# A nanobody against an AraC-type domain, mutation by mutation

The starting design was a 119-residue nanobody (VHH) that rested all three of its binding loops, the CDRs, on an AraC-type arabinose-binding/dimerisation domain-containing protein from Chloroflexota. All structures and binding effects described here were computed, and none was tested by experiment.

Target sequence: MRIERADPTADKGWHAGPWNSNLTISVGYANEGVDDPHVHKRITEIYLVARGTSEMRVEQETVTLEAGDMIIIDPGEAHTFLSSSPEYFHFVVHVPGLSADEAHAERSSVSRSRLGLR

Starting nanobody: QVQLQESGGGLVQPGGSLRLSCAASGFDFSRYRMYWVRQAPEKGLEWVSTIRSDGSKIYYKDSVKGRFTVSRDNAKNTLYLQMNSLKPEDAAQYYCARRYSYWDDFYYRGQGTQVTVSS

In silico complex, binder last:
Amino acid sequence: MRIERADPTADKGWHAGPWNSNLTISVGYANEGVDDPHVHKRITEIYLVARGTSEMRVEQETVTLEAGDMIIIDPGEAHTFLSSSPEYFHFVVHVPGLSADEAHAERSSVSRSRLGLR
Amino acid sequence: QVQLQESGGGLVQPGGSLRLSCAASGFDFSRYRMYWVRQAPEKGLEWVSTIRSDGSKIYYKDSVKGRFTVSRDNAKNTLYLQMNSLKPEDAAQYYCARRYSYWDDFYYRGQGTQVTVSS
């Protein structure tokens, strides 16, 4: 049995993945829905909203997520968070889980215009 | 390009005060949680304080609580650290920082500003 606890002083972090467990996925958390616009070449990214609300842009669509919702972002879908409520909390899953070096190599920043944002 | 520029460091006596500033550009400052971190000679980065994007939640390392106050002015894209009752243990290079990924880290940080505390 293993318990991982979120750090409330950080905006986000990893609980577990292939680097510190026998998992083939990575599982993380976020205290705030915020990131730079980006796309993954290999990773399917799954957000699981546990508390509060957030707004995301995925390609040209804006969606609102609330507690109990899950969104699956396929490889090649550019996305970013637009906002989140003060109490917001989500878990994130990466499939497959990658090491830091592999994860950096497969992720690309994109412009806001790719997402139809100003 | 994300840019962070710290200023306001200097030499003070124990018990003195300094106010650090951090000018931010190249990103929407108002959407990001911001951090103060510090590094003493031959030591790793040490987290000092966190402030939520809207200022609604603030956290401090235990050893600085009651002495340091973080604040932000989102209209000016500026982060502040008021440091009172400075101790020799507080001497370090101070950086404002923003995170990049779940991996990290204080990937985005400026050149830092030096705080020296000596009698």

Residues are numbered sequentially along each chain, not by an antibody scheme. The binder's Arg33, Tyr35, Trp47, Thr50 and Tyr59 gathered around the target loop from Pro8 to Asp11. CDR1 and CDR2 also met an acidic target loop, Glu32 to Asp36. In CDR3, Arg98 and Arg99 formed salt bridges with target Asp36 and Asp11, respectively, while Tyr102 and Trp103 lay against target Trp14 and its neighbors.

## Step 1: Y100D

Tyr100 in CDR3, which only grazed target Lys12, Asp36 and Arg107, became aspartate. Predicted affinity fell. Asp100 found no lasting partner. The ring may have supported the loop's shape, or the new charge may have been unwelcome near target Asp36.

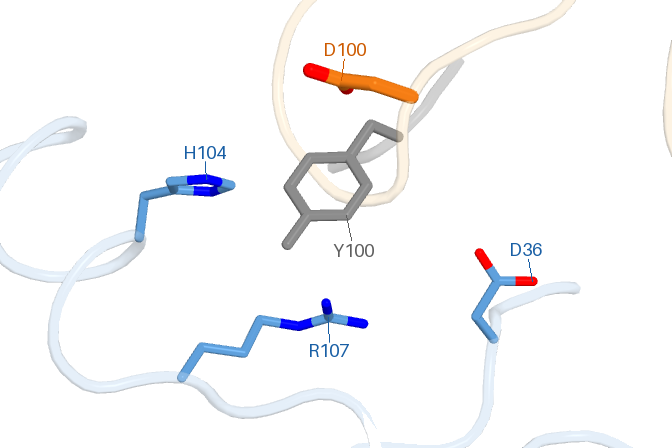
Y100D beside target Asp36, His104 and Arg107, with the old side chain gray, the new one orange and target residues blue. Dashes in these pictures mark polar contacts in a single prediction; only those that persist from model to model count as bonds in the text.

## Step 2: Y102R/F106D

Both mutations lay in CDR3. Tyr102 had rested on target Lys12, Gly13, Trp14 and Val92 and hydrogen-bonded to His90, while Phe106 had no stable contact. The pair was predicted to strengthen binding and was carried forward.

Arg102 kept the tyrosine's contacts and added a hydrogen bond to the backbone of target Tyr29, and Asp106 bonded to target His104. Arginine can pack with its stem while donating hydrogen bonds from its tip, which plausibly suited these strands, but either mutation could have supplied the gain.

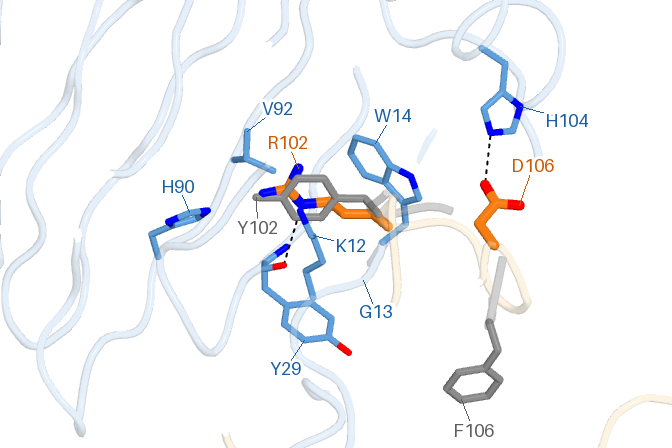
Y102R/F106D with target Lys12, Gly13, Trp14, Tyr29, His90, Val92 and His104.

## Step 3: Y59F

Tyr59 in CDR2, lying against target Pro8 and Thr9, lost its hydroxyl. Predicted affinity was about level with the best design so far, and tyrosine stayed. Phe59 covered the same residues, suggesting that the hydroxyl added little.

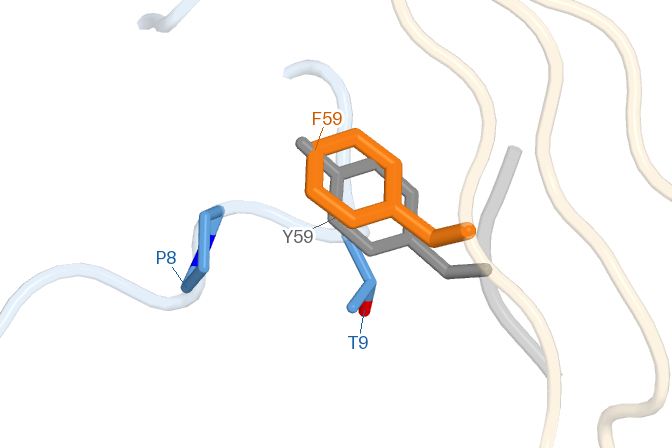
Y59F beside target Pro8 and Thr9.

## Step 4: R102M

Methionine replaced the binder's Arg102, which lay along target Lys12 to Trp14 and Val92 and bonded to Tyr29 and His90. Predicted affinity hardly moved, so arginine was retained. Met102 packed against target Lys12 to Trp14 and Gly28 without the hydrogen bonds. A long side chain's packing may therefore have mattered more than its charge.

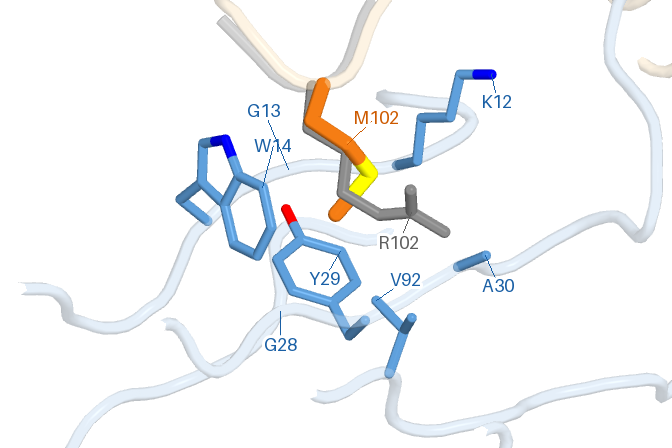
R102M among target Lys12, Gly13, Trp14, Gly28, Tyr29 and Val92.

## Step 5: R31Q/Y35L

This step altered CDR1. Arg31 had touched target Val34 and Leu82 and bonded to the backbone of Gly33, Phe81 and Leu82. Tyr35 had rested on target Ala10 and hydrogen-bonded to Asp11. Predicted affinity fell sharply.

The variant could not be placed reliably on the target. Glutamine has less reach than arginine and leucine has no hydroxyl, so either could have broken polar contacts.

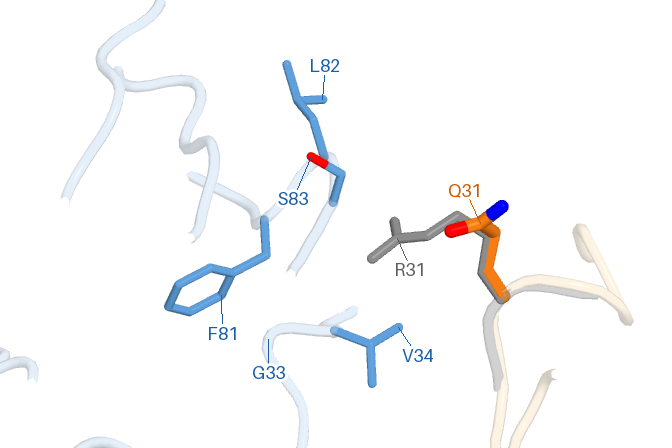
R31Q, with the variant laid onto the earlier design's pose, near target Gly33, Val34, Phe81 and Leu82.

## Step 6: R31G/D106A

The binder's Arg31, which reached target Gly33, Val34, Phe81 and Leu82, became glycine, and Asp106, the partner of target His104, became alanine. The result was expected to be a weaker binder. Gly31 merely brushed target Glu32 and Val34, and Ala106 held no contact. Lost hydrogen bonds at either site could account for the decline.

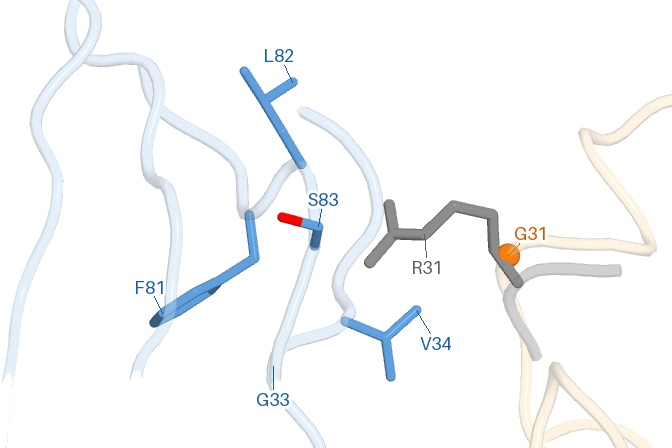
R31G near target Gly33, Val34, Phe81 and Leu82.

## Step 7: W103Y

Tyrosine replaced Trp103 in CDR3, which packed against target Trp14, Trp19, Ser99, Ala100 and His104. Predicted affinity decreased. Tyr103 still met target Trp14, Ala100 and His104 but no longer reached Trp19 or Ser99. The larger indole ring probably filled this partly aromatic patch better.

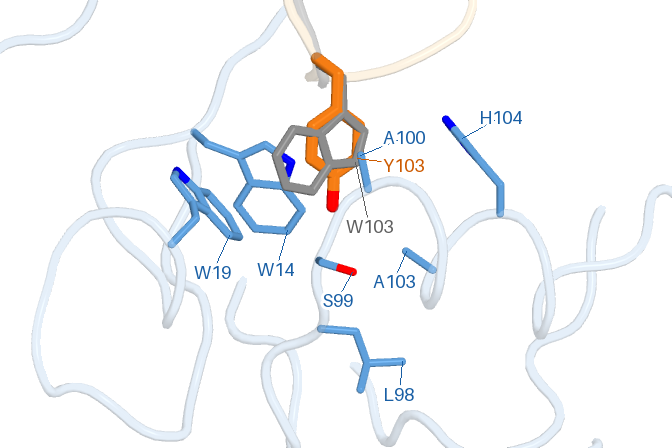
W103Y with target Trp14, Trp19, Ser99, Ala100 and His104.

## Step 8: R102P/W103Y

Proline replaced the binder's Arg102, on the target strand from Lys12 to Trp14, and tyrosine again replaced Trp103, beside target Trp14 and Trp19. The combination was predicted to weaken binding greatly, and no dependable binding arrangement emerged. Since W103Y alone had cost less, proline likely added harm by constraining the CDR3 backbone or removing the long side chain.

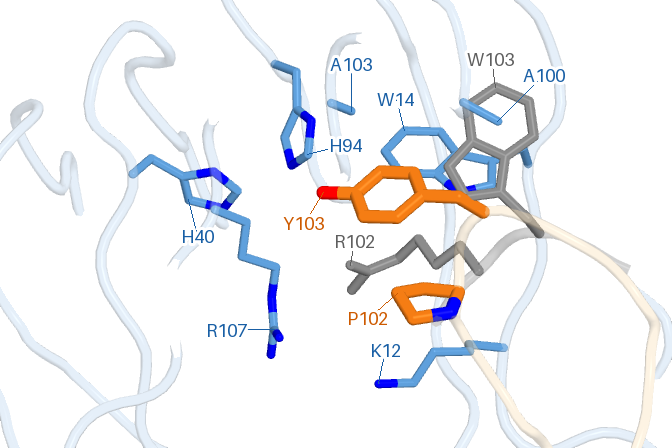
R102P/W103Y with target Lys12, Trp14, His40, His94, Ala100, Ala103 and Arg107.

## Step 9: R99N

Arg99 in CDR3, which lay against target Asp11 and bonded to the backbone of Lys12, was shortened to asparagine. Predicted affinity fell. Asn99 only skimmed target Asp11 and Val34, and the nanobody shifted, its Arg31 losing contacts with target Gly33, Phe81 and Leu82. A long, positive side chain beside the aspartate may have helped hold the binder's orientation.

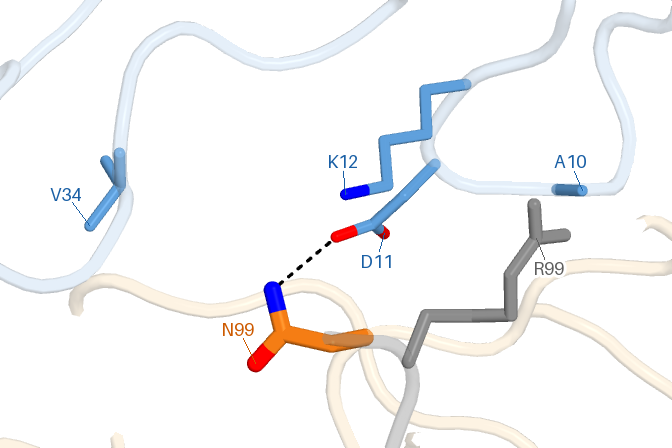
R99N near target Ala10, Asp11, Lys12 and Val34.

## Step 10: Y59D

Aspartate took the place of the binder's Tyr59, on target Pro8 and Thr9. Predicted affinity was essentially unchanged, and the mutation was not kept. Asp59 touched only target Thr9, so the ring's contact with the proline appeared dispensable.

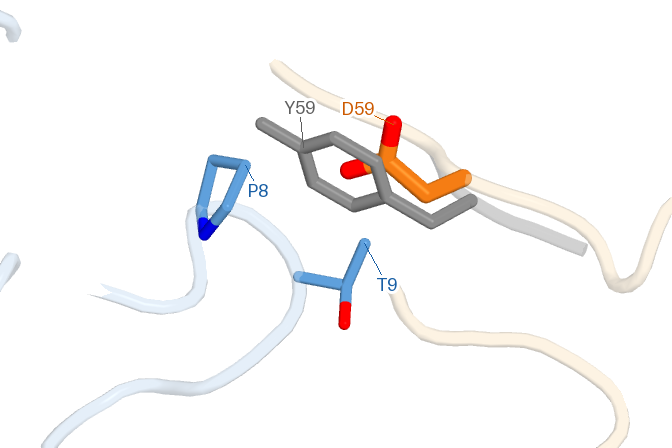
Y59D beside target Pro8 and Thr9.

## Step 11: R31H/R52Y

Two binder arginines changed together. Arg31 had contacted target Gly33, Val34, Phe81 and Leu82, while Arg52 in CDR2 had formed a salt bridge with target Glu32 and bonded to the backbone of Pro86. The variant was expected to be a much weaker binder, and its placement was uncertain. Losing positive charge near the acidic loop may have hurt, though the two effects could not be separated.

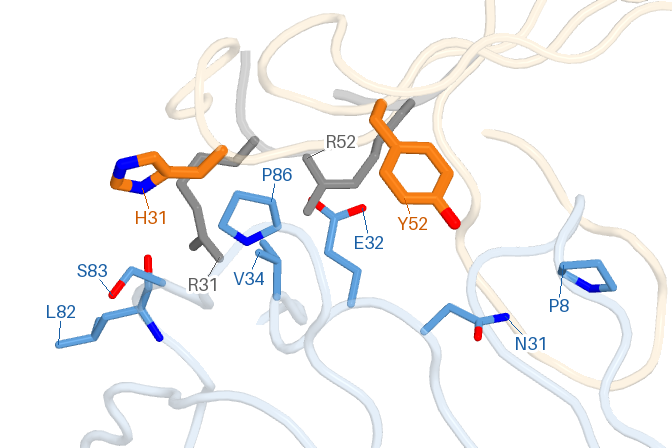
R31H/R52Y with target Asn31, Glu32, Val34, Leu82 and Pro86.

## Step 12: Y59L

The binder's Tyr59, against target Pro8 and Thr9, became leucine. Predicted affinity decreased steeply. Leu59 still touched both residues. The binder's Arg33 lost its bonds to the backbone of target Pro8 and Ala10, but that had also happened with the tolerated Y59D. The contacts did not explain this result.

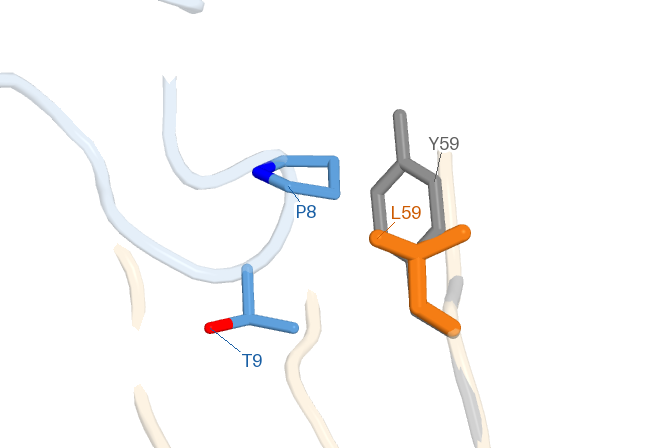
Y59L, with the old binder laid onto the new pose, beside target Pro8 and Thr9.

## Step 13: T50Y

Thr50 in CDR2, which touched target Thr9 and hydrogen-bonded to its backbone, was enlarged to tyrosine. This was predicted to weaken binding severely. The complex had no trustworthy geometry, perhaps because the ring could not fit so close to the target loop.

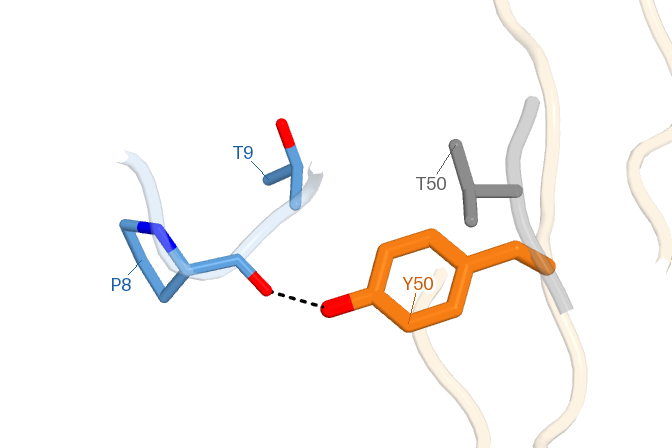
T50Y near target Pro8 and Thr9.

## Step 14: Y32H/W103N

Tyr32 in CDR1 had packed against target Val34 and Asp35 and bonded to Asp36 and the Asp35 backbone. The binder's Trp103 had covered the patch around target Trp14 and Trp19. With both replaced, predicted affinity fell.

His32 kept only target Val34, and Asn103 made just glancing contact with target Trp14, Ala100 and Asp101. The loss agreed with a need for a large ring at position 103, although Y32H may have contributed.

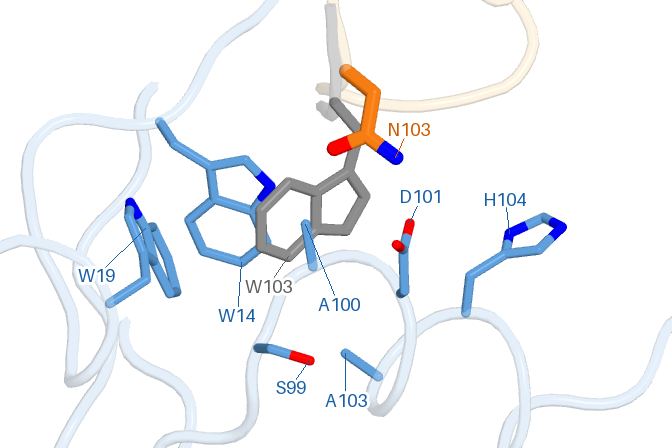
W103N with target Trp14, Trp19, Ser99, Ala100, Asp101 and His104.

## Step 15: Y35R

Arginine replaced the binder's Tyr35, which sat on target Ala10 and bonded to the backbone and side chain of Asp11. A large decrease in predicted affinity followed. Despite its complementary charge, Arg35 scarcely reached target Asp11. The site seemed to depend on a hydroxyl held in place by a rigid ring.

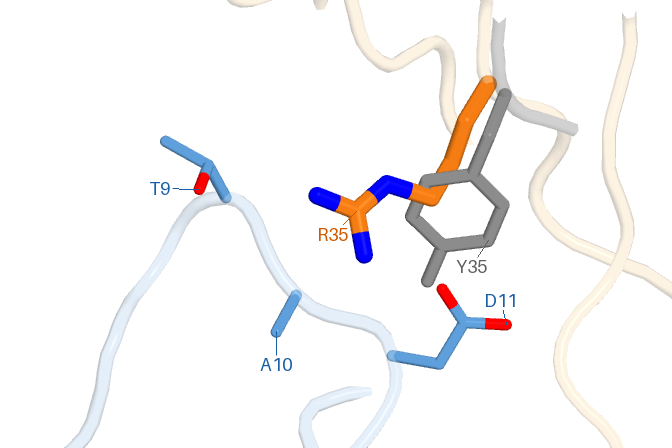
Y35R beside target Thr9, Ala10 and Asp11.

## Step 16: S53A

Ser53 in CDR2, hydrogen-bonded to target Glu32, became alanine. Predicted affinity rose, and S53A joined Y102R/F106D in the best design so far.

Ala53 had no persistent target contact, while the binder's Arg33 gained a bond to the backbone of target Thr9. A hydrogen bond must compete with water, so the serine's may have been worth little, but the contacts gave no clear cause for the gain.

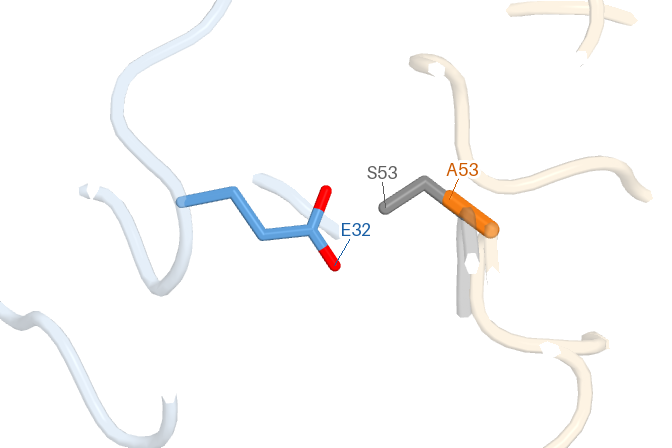
S53A near target Glu32.

## Step 17: T50S

The binder's Thr50, packed against target Thr9 and bonded to its backbone, lost a methyl group. Predicted affinity increased, and the mutation was kept. Ser50 preserved the hydrogen bond without the packing. Together with T50Y, this suggested a tight space best served by a small hydroxyl-bearing residue.

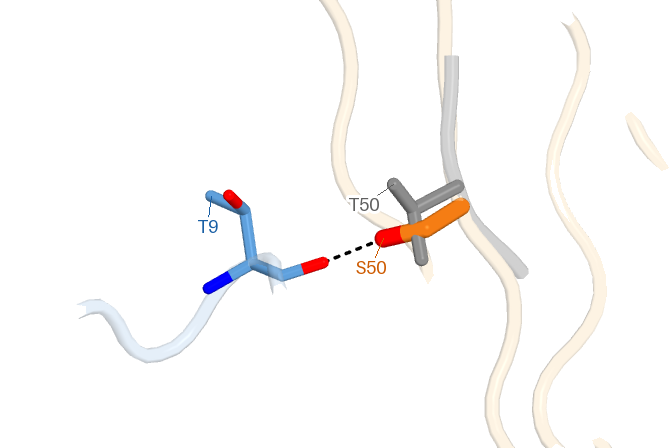
T50S beside target Thr9.

## Step 18: S101Q/Y108H

Both CDR3 residues had made only light contact, Ser101 with target Lys12 and His104, and Tyr108 with target Asp36. The variant was expected to be a weaker binder than the best design so far. Gln101 packed against target His104 and Arg107, and His108 still grazed target Asp36. The added contacts left the decline unexplained.

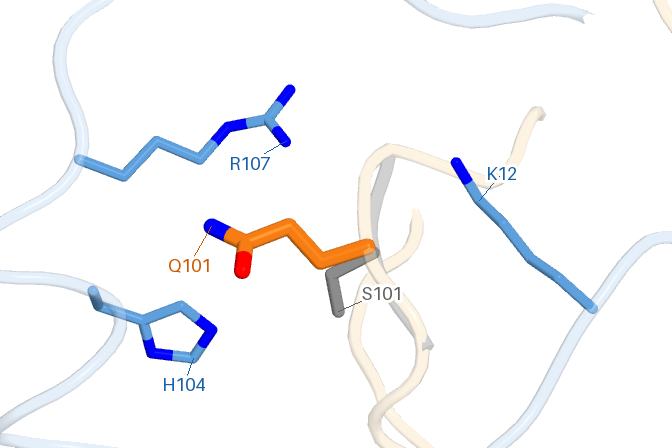
S101Q near target Lys12, His104 and Arg107.

## Step 19: R102T/Y108R

The binder's Arg102 had spanned target Lys12 to Trp14, Tyr29, His90 and Val92, and its Tyr108 had brushed target Asp36. Changing both lowered predicted affinity. Thr102 kept only target Lys12 to Trp14, Arg108 found no steady partner, and the binder's Asp106 lost its bond to target His104. Threonine's short reach was a plausible cause, but Y108R could have been responsible too.

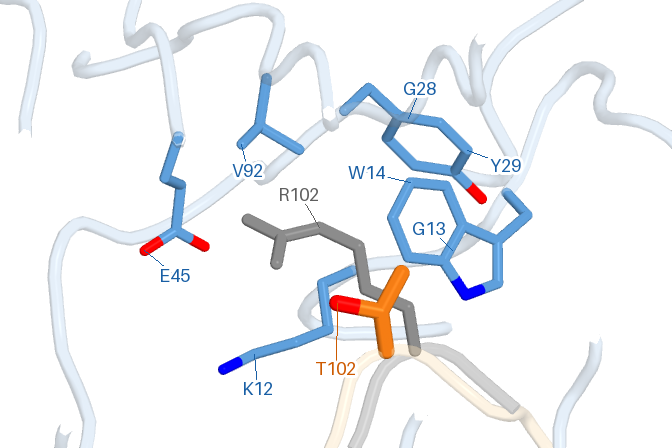
R102T among target Lys12, Gly13, Trp14, Tyr29 and Val92.

## The final design

The best design overall carried T50S/S53A/Y102R/F106D and was expected to be a far stronger binder than the start, with a confidently modeled interface.

Final nanobody: QVQLQESGGGLVQPGGSLRLSCAASGFDFSRYRMYWVRQAPEKGLEWVSSIRADGSKIYYKDSVKGRFTVSRDNAKNTLYLQMNSLKPEDAAQYYCARRYSRWDDDYYRGQGTQVTVSS

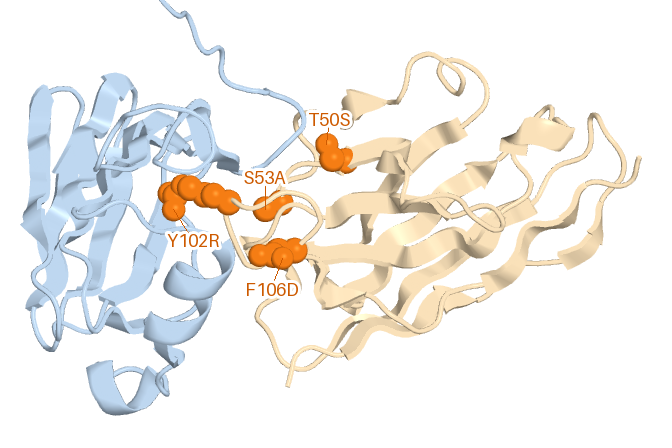
The whole final complex, with the target pale blue, the binder pale orange and side chains that differ from the start as orange spheres.

## What this target wants from a binder

Along the target loop from Pro8 to Asp11, the predictions favored tyrosine at binder position 35, arginine at 99 and a small serine at 50. Around target Trp14, they favored tryptophan at binder position 103 and a long side chain at 102, where arginine and methionine did about equally well. The binder's Asp106 offered a bond to target His104, though its effect was never isolated.

Near the acidic target loop, the favored designs kept binder Arg31, Tyr32 and Arg52, each changed only in paired mutations, and alanine was preferred to serine at 53. The binder's Arg33 and Arg98 supplied salt bridges there but were never varied.

The predictions argued against bulk at binder position 50, arginine at 35, asparagine at 99, smaller residues at 103 and probably proline at 102. Position 59 accepted phenylalanine or aspartate but not leucine. Overall, predicted affinity seemed to follow the fit and reach of a side chain more closely than the mere presence of another contact.